Scientist: The target is a PID domain-containing protein from Caenorhabditis: MSAVYLGVEEIGAEIQCKSSNRSLEEKLIEQIENQQLCGKIKRSSNDPKNEILIEISKFGLKIVHRKSSDVILRVPLLQLVVFTTFNDGYGKTNAIILESSEKRFKCHLVQFATDADASKMCKMVQGCFQEAEEARMLLDNTEPPSPSNPELFHK

The starting minibinder is: SNAALLAMLSQQLSEALEEAIEVMDRIEENGEGDEELEEELEEIKQEIYLLALEYMSNSKYRIFQ

The two are predicted to dock like this:
């Protein structure tokens, strides 16, 4: 999926302020928009270096530079906390990628060319999480696999 | 419903994120080697993983305005 990389910032404890009944996604969007206002995250980019491909699979999210294929970001599915999309108010659709890093949570911003691209990515992300939840539920069976089920031993 | 479940999970996830960030801030202030804080952080991250998995697997795609 083609997109544009707009930036990354760490999130602070203020994201959970006691203020309102706004959802987590709305709070993250507000934080990102504030960081755009102060210039820490771009609103848009025509720089070819910021052109990316986003891939999602059962292994997680991967971002590469479009032309070089150099890996910019790998987020294992276990560390992908939030993937949410919002309209930027100028006809583009952005996505927030919240990752759990070792010592911080990082909020990445990417921009899709169309709402259809963003919607397709959201559906693919949801599909990956549904598959992971299903697999986890099967593994939560506390009994070890038996020798009479050899497909459990091919791994 | 599904909407009520998602609202509950969103709130629980938001609370867990805040708690994890506060522990991360304390680790940064105290420096490396506070094993109790680092263990607490890992427990909260496991909670976040399970909440995110359930939330993301049950959420419907949407574009916020």
């Amino acid at each position: 999926m083609s997109a544009v990389y707009l930036g990354v910032e760490e999130i602070g404890a203020e994201i959970q302020c006691k203020s309102s009944n706004r959802s987590l996604e709305e709070k993250l969007i507000e934080q990102i928009e504030n960081q755009q206002l102060c210039g820490k995250i771009k609103r848009s980019s025509n720089d070819p270096k910021n052109e990316i491909l986003i891939e999602i699979s059962k292994f997680g999210l991967k971002i590469v530079h479009r032309k070089s294929s150099d890996v910019i970001l790998r987020v294992p599915l276990l560390q992908l906390v939030v993937f949410t999309t919002f309209n930027d108010g100028y006809g583009k659709t952005n996505a927030i990628i919240l990752e759990s890093s070792e010592k911080r949570f990082k909020c990445h911003l990417v921009q899709f060319a169309t709402d259809a691209d963003a919607s397709k990515m959201c559906k693919m992300v949801q599909g990956c999480f549904q598959e992971a939840e299903e697999a986890r539920m099967l593994l939560d069976n506390t009994e070890p696999p038996s020798p009479s089920n050899p497909e459990l031993f091919h791994k | 419903s599904n909407a009520a479940l998602l609202a509950m999970l969103s709130q629980q996830l938001s609370e867990a994120l805040e708690e994890a960030i506060e522990v991360m801030d304390r680790i940064e202030e105290n420096g490396e080697g506070d094993e109790e804080l680092e263990e607490e952080l890992e427990e909260i991250k496991q909670e976040i993983y399970l909440l995110a998995l359930e939330y993301m697997s049950n959420s419907k795609y949407r574009i916020f305005q």

Colleague: Every structure and outcome here comes from computation, not from an assay.

Scientist: The first trial changes the binder's first helix with Ser10Leu, Ser14Thr and Ala20Val. Would dropping it mean missing a better binder?

Colleague: No, predicted binding falls sharply. Originally, Ser10 grazes the target's Ser23, Leu24 and Glu25, Ser14 rests on its Leu24, and Ala20 on its Phe105. The variant cannot be placed reliably. Larger side chains may crowd this face, but no single change can be blamed.

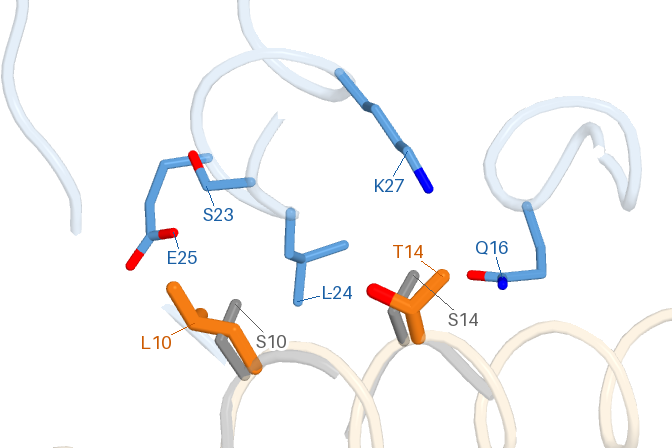
Ser14Thr and Ser10Leu, overlaid on the earlier pose near target Ser23, Leu24, Glu25 and Lys27, with old side chains gray, new ones orange and target residues blue. Only one of the repeated predictions is pictured each time, with dashes for its possible hydrogen bonds; the text goes by what most predictions agree on, which may be fewer bonds.

Scientist: How do Ile21Tyr, Ser57Gln and Asn58Leu affect complex formation?

Colleague: It is predicted to be strongly disfavoured. Tyr21 gains a hydrogen bond to target Glu10 but gives up isoleucine's fit against Gly12 and Ala13. In the second helix, Gln57 reaches target Glu133, while position 58 stays marginal. Binder Leu13, Ser14 and Leu17 all lose packing, so the bulky ring may displace the first helix.

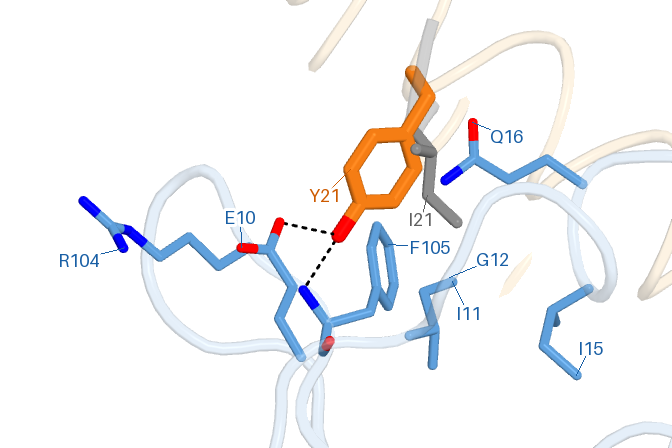
Ile21Tyr beside target Glu10, Ile11, Gly12, Gln16 and Phe105.

Scientist: Does Ser10Asn render the binder less effective?

Colleague: No, it is predicted to be more effective and becomes the best design so far. Where serine hardly makes contact, asparagine lies against target Ser23 and hydrogen-bonds to Glu25 and the Leu24 backbone. Its longer polar side chain probably brings those partners within reach.

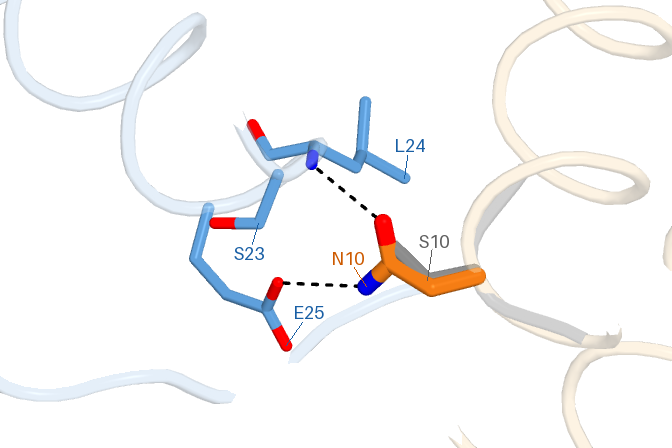
Ser10Asn beside target Ser23, Leu24 and Glu25.

Scientist: Building on that, is binding stronger or weaker with Asn10Ile, Lys45Thr and Met56Trp?

Colleague: Much weaker, by prediction. Ile10 cannot make asparagine's hydrogen bonds, and Thr45 in the second helix loses lysine's bonds to the target backbone at Ser101 and Glu102. Trp56 trades target Phe83 for Glu25, Val81 and Val82, apparently without compensating. Asn10 stays.

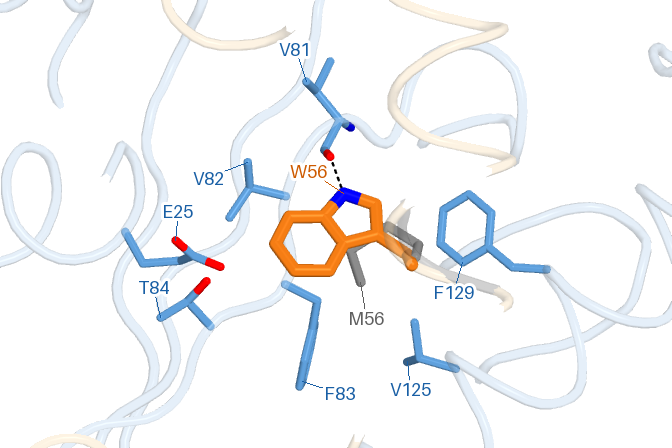
Met56Trp among target Glu25, Val81, Val82, Phe83 and Phe129.

Scientist: Does Gln65Asn gain or lose affinity against the best design so far?

Colleague: Neither; predicted affinity holds, and the change is not kept. The binder's last residue goes from brushing target Asn87 to hydrogen-bonding with it. A bond at an exposed chain end may offer little over water.

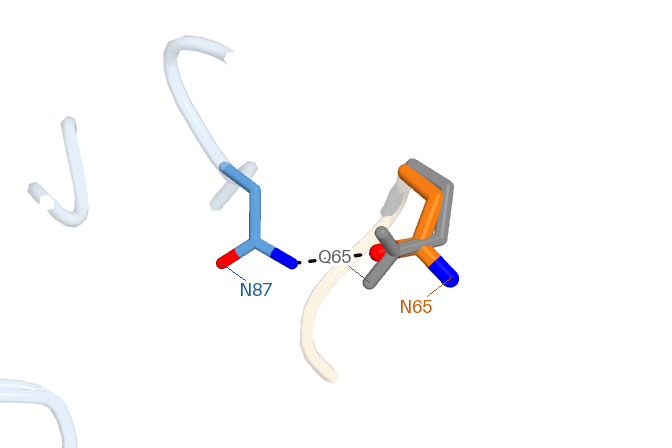
Gln65Asn beside target Asn87.

Scientist: I'm tempted to drop Leu13Tyr, Glu18Val and Glu22Leu. Would I miss anything?

Colleague: No, modelled binding declines steeply, with no trustworthy pose. In the first helix, Leu13 normally fits against target Leu24 and Val81, Glu18 touches Gln16, and Glu22 has no lasting partner. Tyrosine may be too large for that hydrophobic spot, though it is never tried alone.

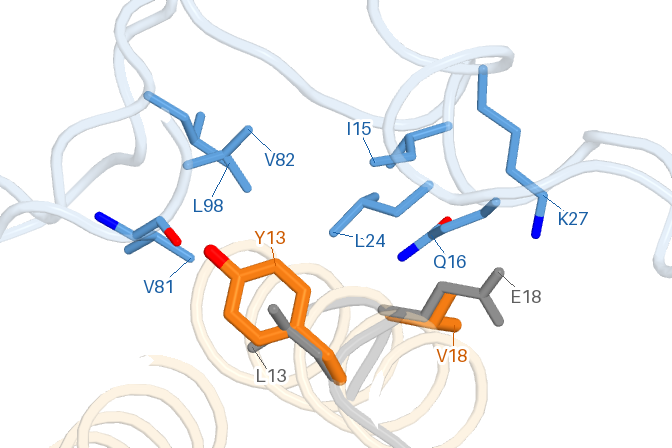
Leu13Tyr and Glu18Val, overlaid on the earlier pose near target Gln16, Leu24 and Val81.

Scientist: What does Ile63Thr do to complex formation?

Colleague: It is predicted to leave it unaffected, so isoleucine stays. In the binder's tail, threonine keeps touching target Thr85 and Phe86 and adds a hydrogen bond to Thr85, but loses Thr93 and Asp115. Gains and losses may cancel.

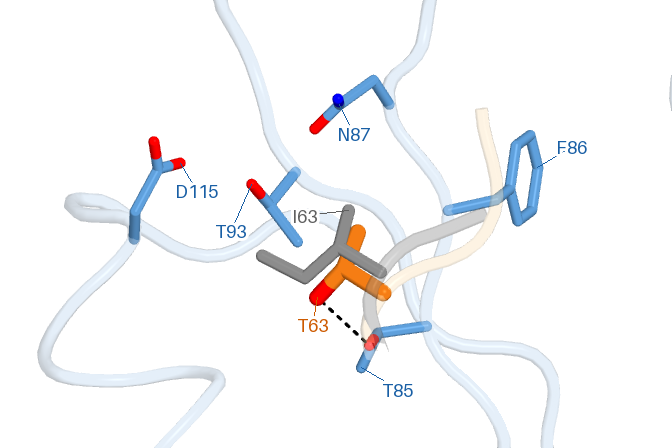
Ile63Thr near target Thr85, Phe86, Thr93 and Asp115.

Scientist: Do Glu18Thr, Met24Phe and Tyr55Arg make the binder less effective?

Colleague: Yes, according to the prediction. Thr18 nearly lets go of target Gln16, and Phe24 keeps Lys103 and Arg104 but loses Phe105. Arg55 replaces tyrosine's hydrogen bond to target Glu25 with a salt bridge, while binder Asn10 loses its bonds there. Arginine might be competing for that site.

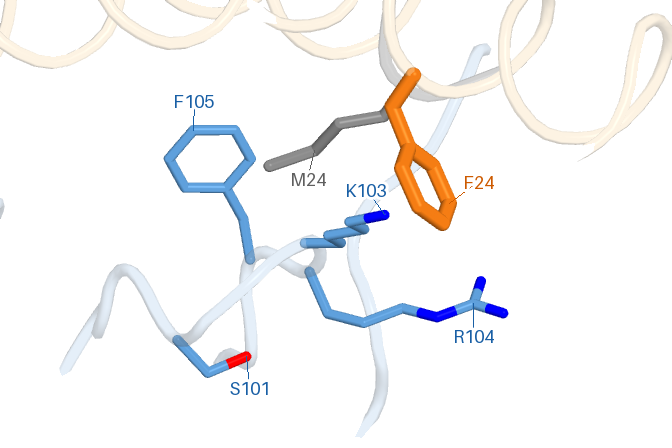
Met24Phe near target Lys103, Arg104 and Phe105.

Scientist: Stronger or weaker with Asn10Tyr, Ile27Met and Ser57Leu?

Colleague: Far weaker, as modelled. Tyr10 touches target Leu24 and Glu25 without hydrogen-bonding, and position 27 still only skims Lys103. Leu57 loses target Phe129 and the backbone bonds to Gln126 and Gln130. Bulk at either 10 or 57 could be responsible.

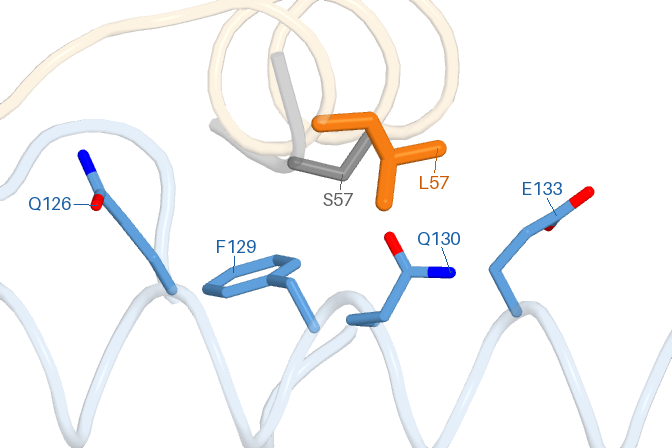
Ser57Leu near target Gln126, Phe129, Gln130 and Glu133.

Scientist: Is affinity gained or lost with Glu18Ala, Met56Leu and Ser59Gln?

Colleague: Predicted affinity is conserved, and none is kept. Ala18 still touches target Gln16, and Leu56 holds Phe129 but loses Phe83. Just past the second helix, Gln59 adds a hydrogen bond to target Glu25, perhaps offsetting that loss.

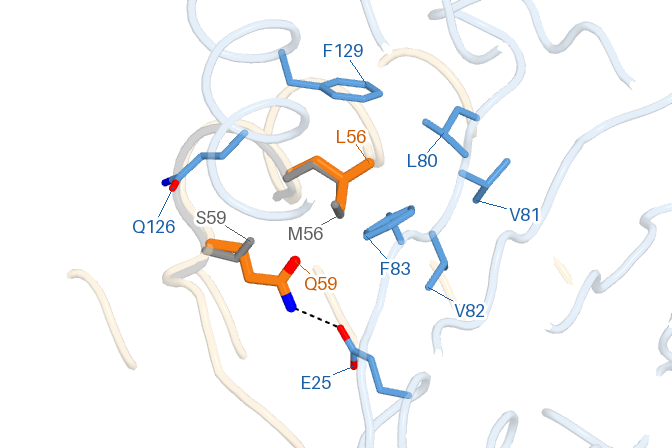
Met56Leu and Ser59Gln near target Glu25, Phe83, Gln126 and Phe129.

Scientist: Would skipping Phe64Tyr cost me a better binder?

Colleague: No, it is expected to bind about the same, so phenylalanine stays. Either tail ring lies against target Glu25, Glu26, Ile29 and Phe86, with the backbone bonded to Thr85 and Asn87. The hydroxyl finds no target partner.

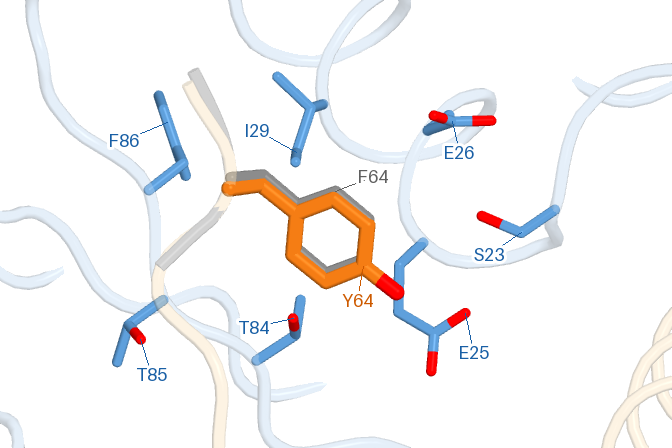
Phe64Tyr among target Glu25, Glu26, Ile29 and Phe86.

Scientist: What is the effect of Glu19Arg on the complex?

Colleague: Essentially none is predicted, and it is set aside. Neither side chain at this first-helix position steadily contacts the target, which probably explains why reversing the charge matters little.

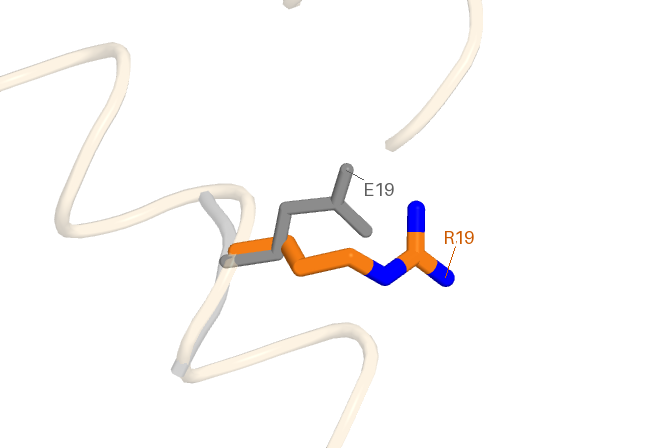
Glu19Arg, with no target residue close enough to draw.

Scientist: Does Glu28Asp weaken the binder?

Colleague: No, it is computed to be equally effective, so glutamate stays. Late in the first helix, the shorter acid still forms the salt bridge with target Arg104, suggesting some latitude in length.

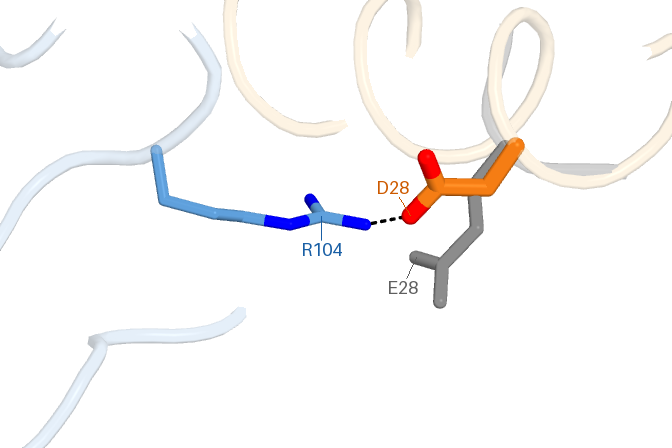
Glu28Asp beside target Arg104.

Scientist: Which way does binding go with Asn10Ser, Glu22Arg and Ile63Thr?

Colleague: It is predicted to weaken. Ser10 gives up the bonds to target Leu24 and Glu25, Arg22 only brushes Gln16, and Thr63 again trades packing for a bond to Thr85. Since Ile63Thr alone is neutral, undoing Ser10Asn is the likeliest cause.

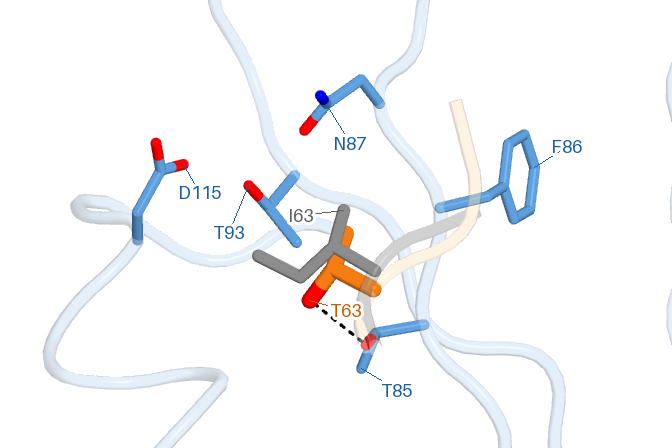
Ile63Thr near target Thr85, Phe86, Asn87 and Thr93.

Scientist: Does Leu50Tyr gain or lose affinity?

Colleague: Neither, in the prediction, so leucine stays. Both side chains on the second helix lean on target Arg136, and the ring picks up no new partner.

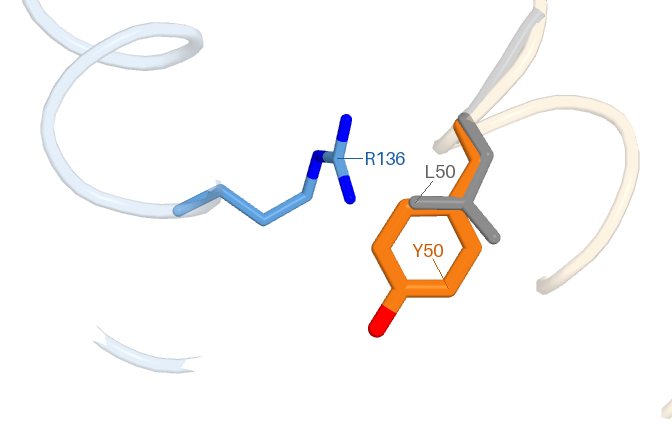
Leu50Tyr beside target Arg136.

Scientist: If I drop Gln11Asn, Met56Leu and Tyr61Pro, do I miss an improvement?

Colleague: No, predicted binding is similar, and none carries forward. Asn11 loses a faint touch on target Ser20, and Leu56 again lets go of Phe83. In the tail, Pro61 keeps target Cys122 and exchanges Ser119 for Lys123 and Gln126, so a large ring seems dispensable there.

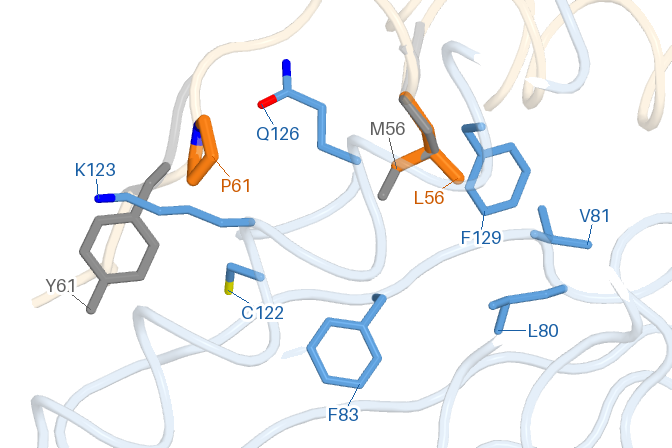
Met56Leu and Tyr61Pro near target Phe83, Cys122, Lys123, Gln126 and Phe129.

Scientist: How does complex formation respond to Ser57Ala, Ser59Lys and Phe64Tyr?

Colleague: It is predicted to be favoured, making this the best design so far. Ala57 keeps serine's backbone bonds and packing, and adds target Glu133. Lys59 retains the backbone bond to target Gln126, gaining a salt bridge with Glu25 and a hydrogen bond to the Phe83 backbone. Tyr64 keeps the old contacts and is neutral alone, so the gain probably comes from 57, 59 or both.

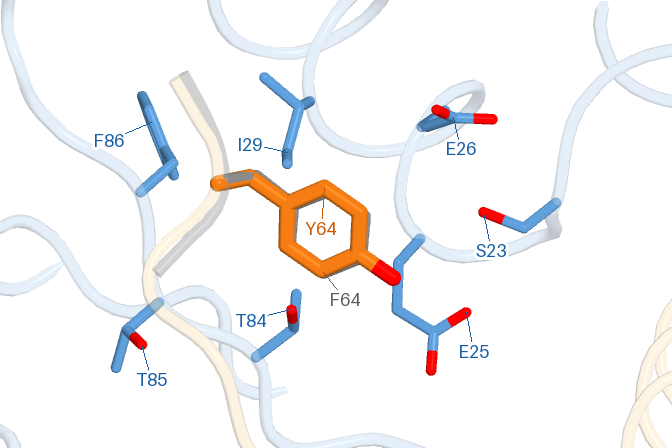
Phe64Tyr near target Glu25, Glu26, Ile29, Thr85 and Phe86.

Scientist: On that design, does Leu17Ile make binding less effective?

Colleague: No, it is modelled as equally effective, and leucine stays. Isoleucine loses target Leu98 but holds Leu24, Val81 and Phe105, which seems to be enough hydrophobic contact for this first-helix position.

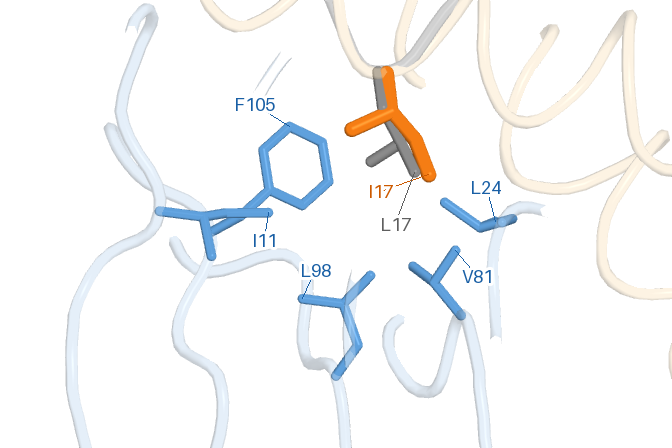
Leu17Ile among target Leu24, Val81, Leu98 and Phe105.

Scientist: Which design comes out best overall?

Colleague: The one carrying Ser10Asn, Ser57Ala, Ser59Lys and Phe64Tyr, with a confidently modelled interface and far better predicted binding than the start: SNAALLAMLNQQLSEALEEAIEVMDRIEENGEGDEELEEELEEIKQEIYLLALEYMANKKYRIYQ

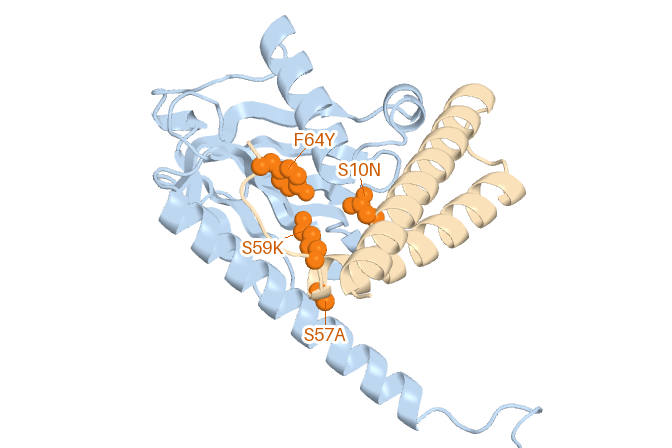
The final complex, with the target pale blue, the binder pale orange and side chains that differ from the start as orange spheres.

Scientist: So what does this target want from a binder?

Colleague: The predictions favour compact hydrophobic side chains at binder positions 13, 17, 20, 21 and 48, covering target Leu24, Val81 and Phe105, plus methionine or leucine at 56 against Phe129. Around target Glu25, they favour polar partners: Asn10, the only isolated gain, and probably Lys59 alongside a small residue at 57.

The best design also keeps an acid at 28 facing target Arg104, Lys45 reaching the target's backbone, and a tail bonded along Thr85 and Asn87 with an aromatic ring at 64. Several of these contacts are never probed singly.

The predictions argue against bulky or hydrophobic replacements at 10 and added bulk at 13, 21 or 57, although those losses all come from combined changes. They give little reward for changes at peripheral positions such as 19, 50 and 65.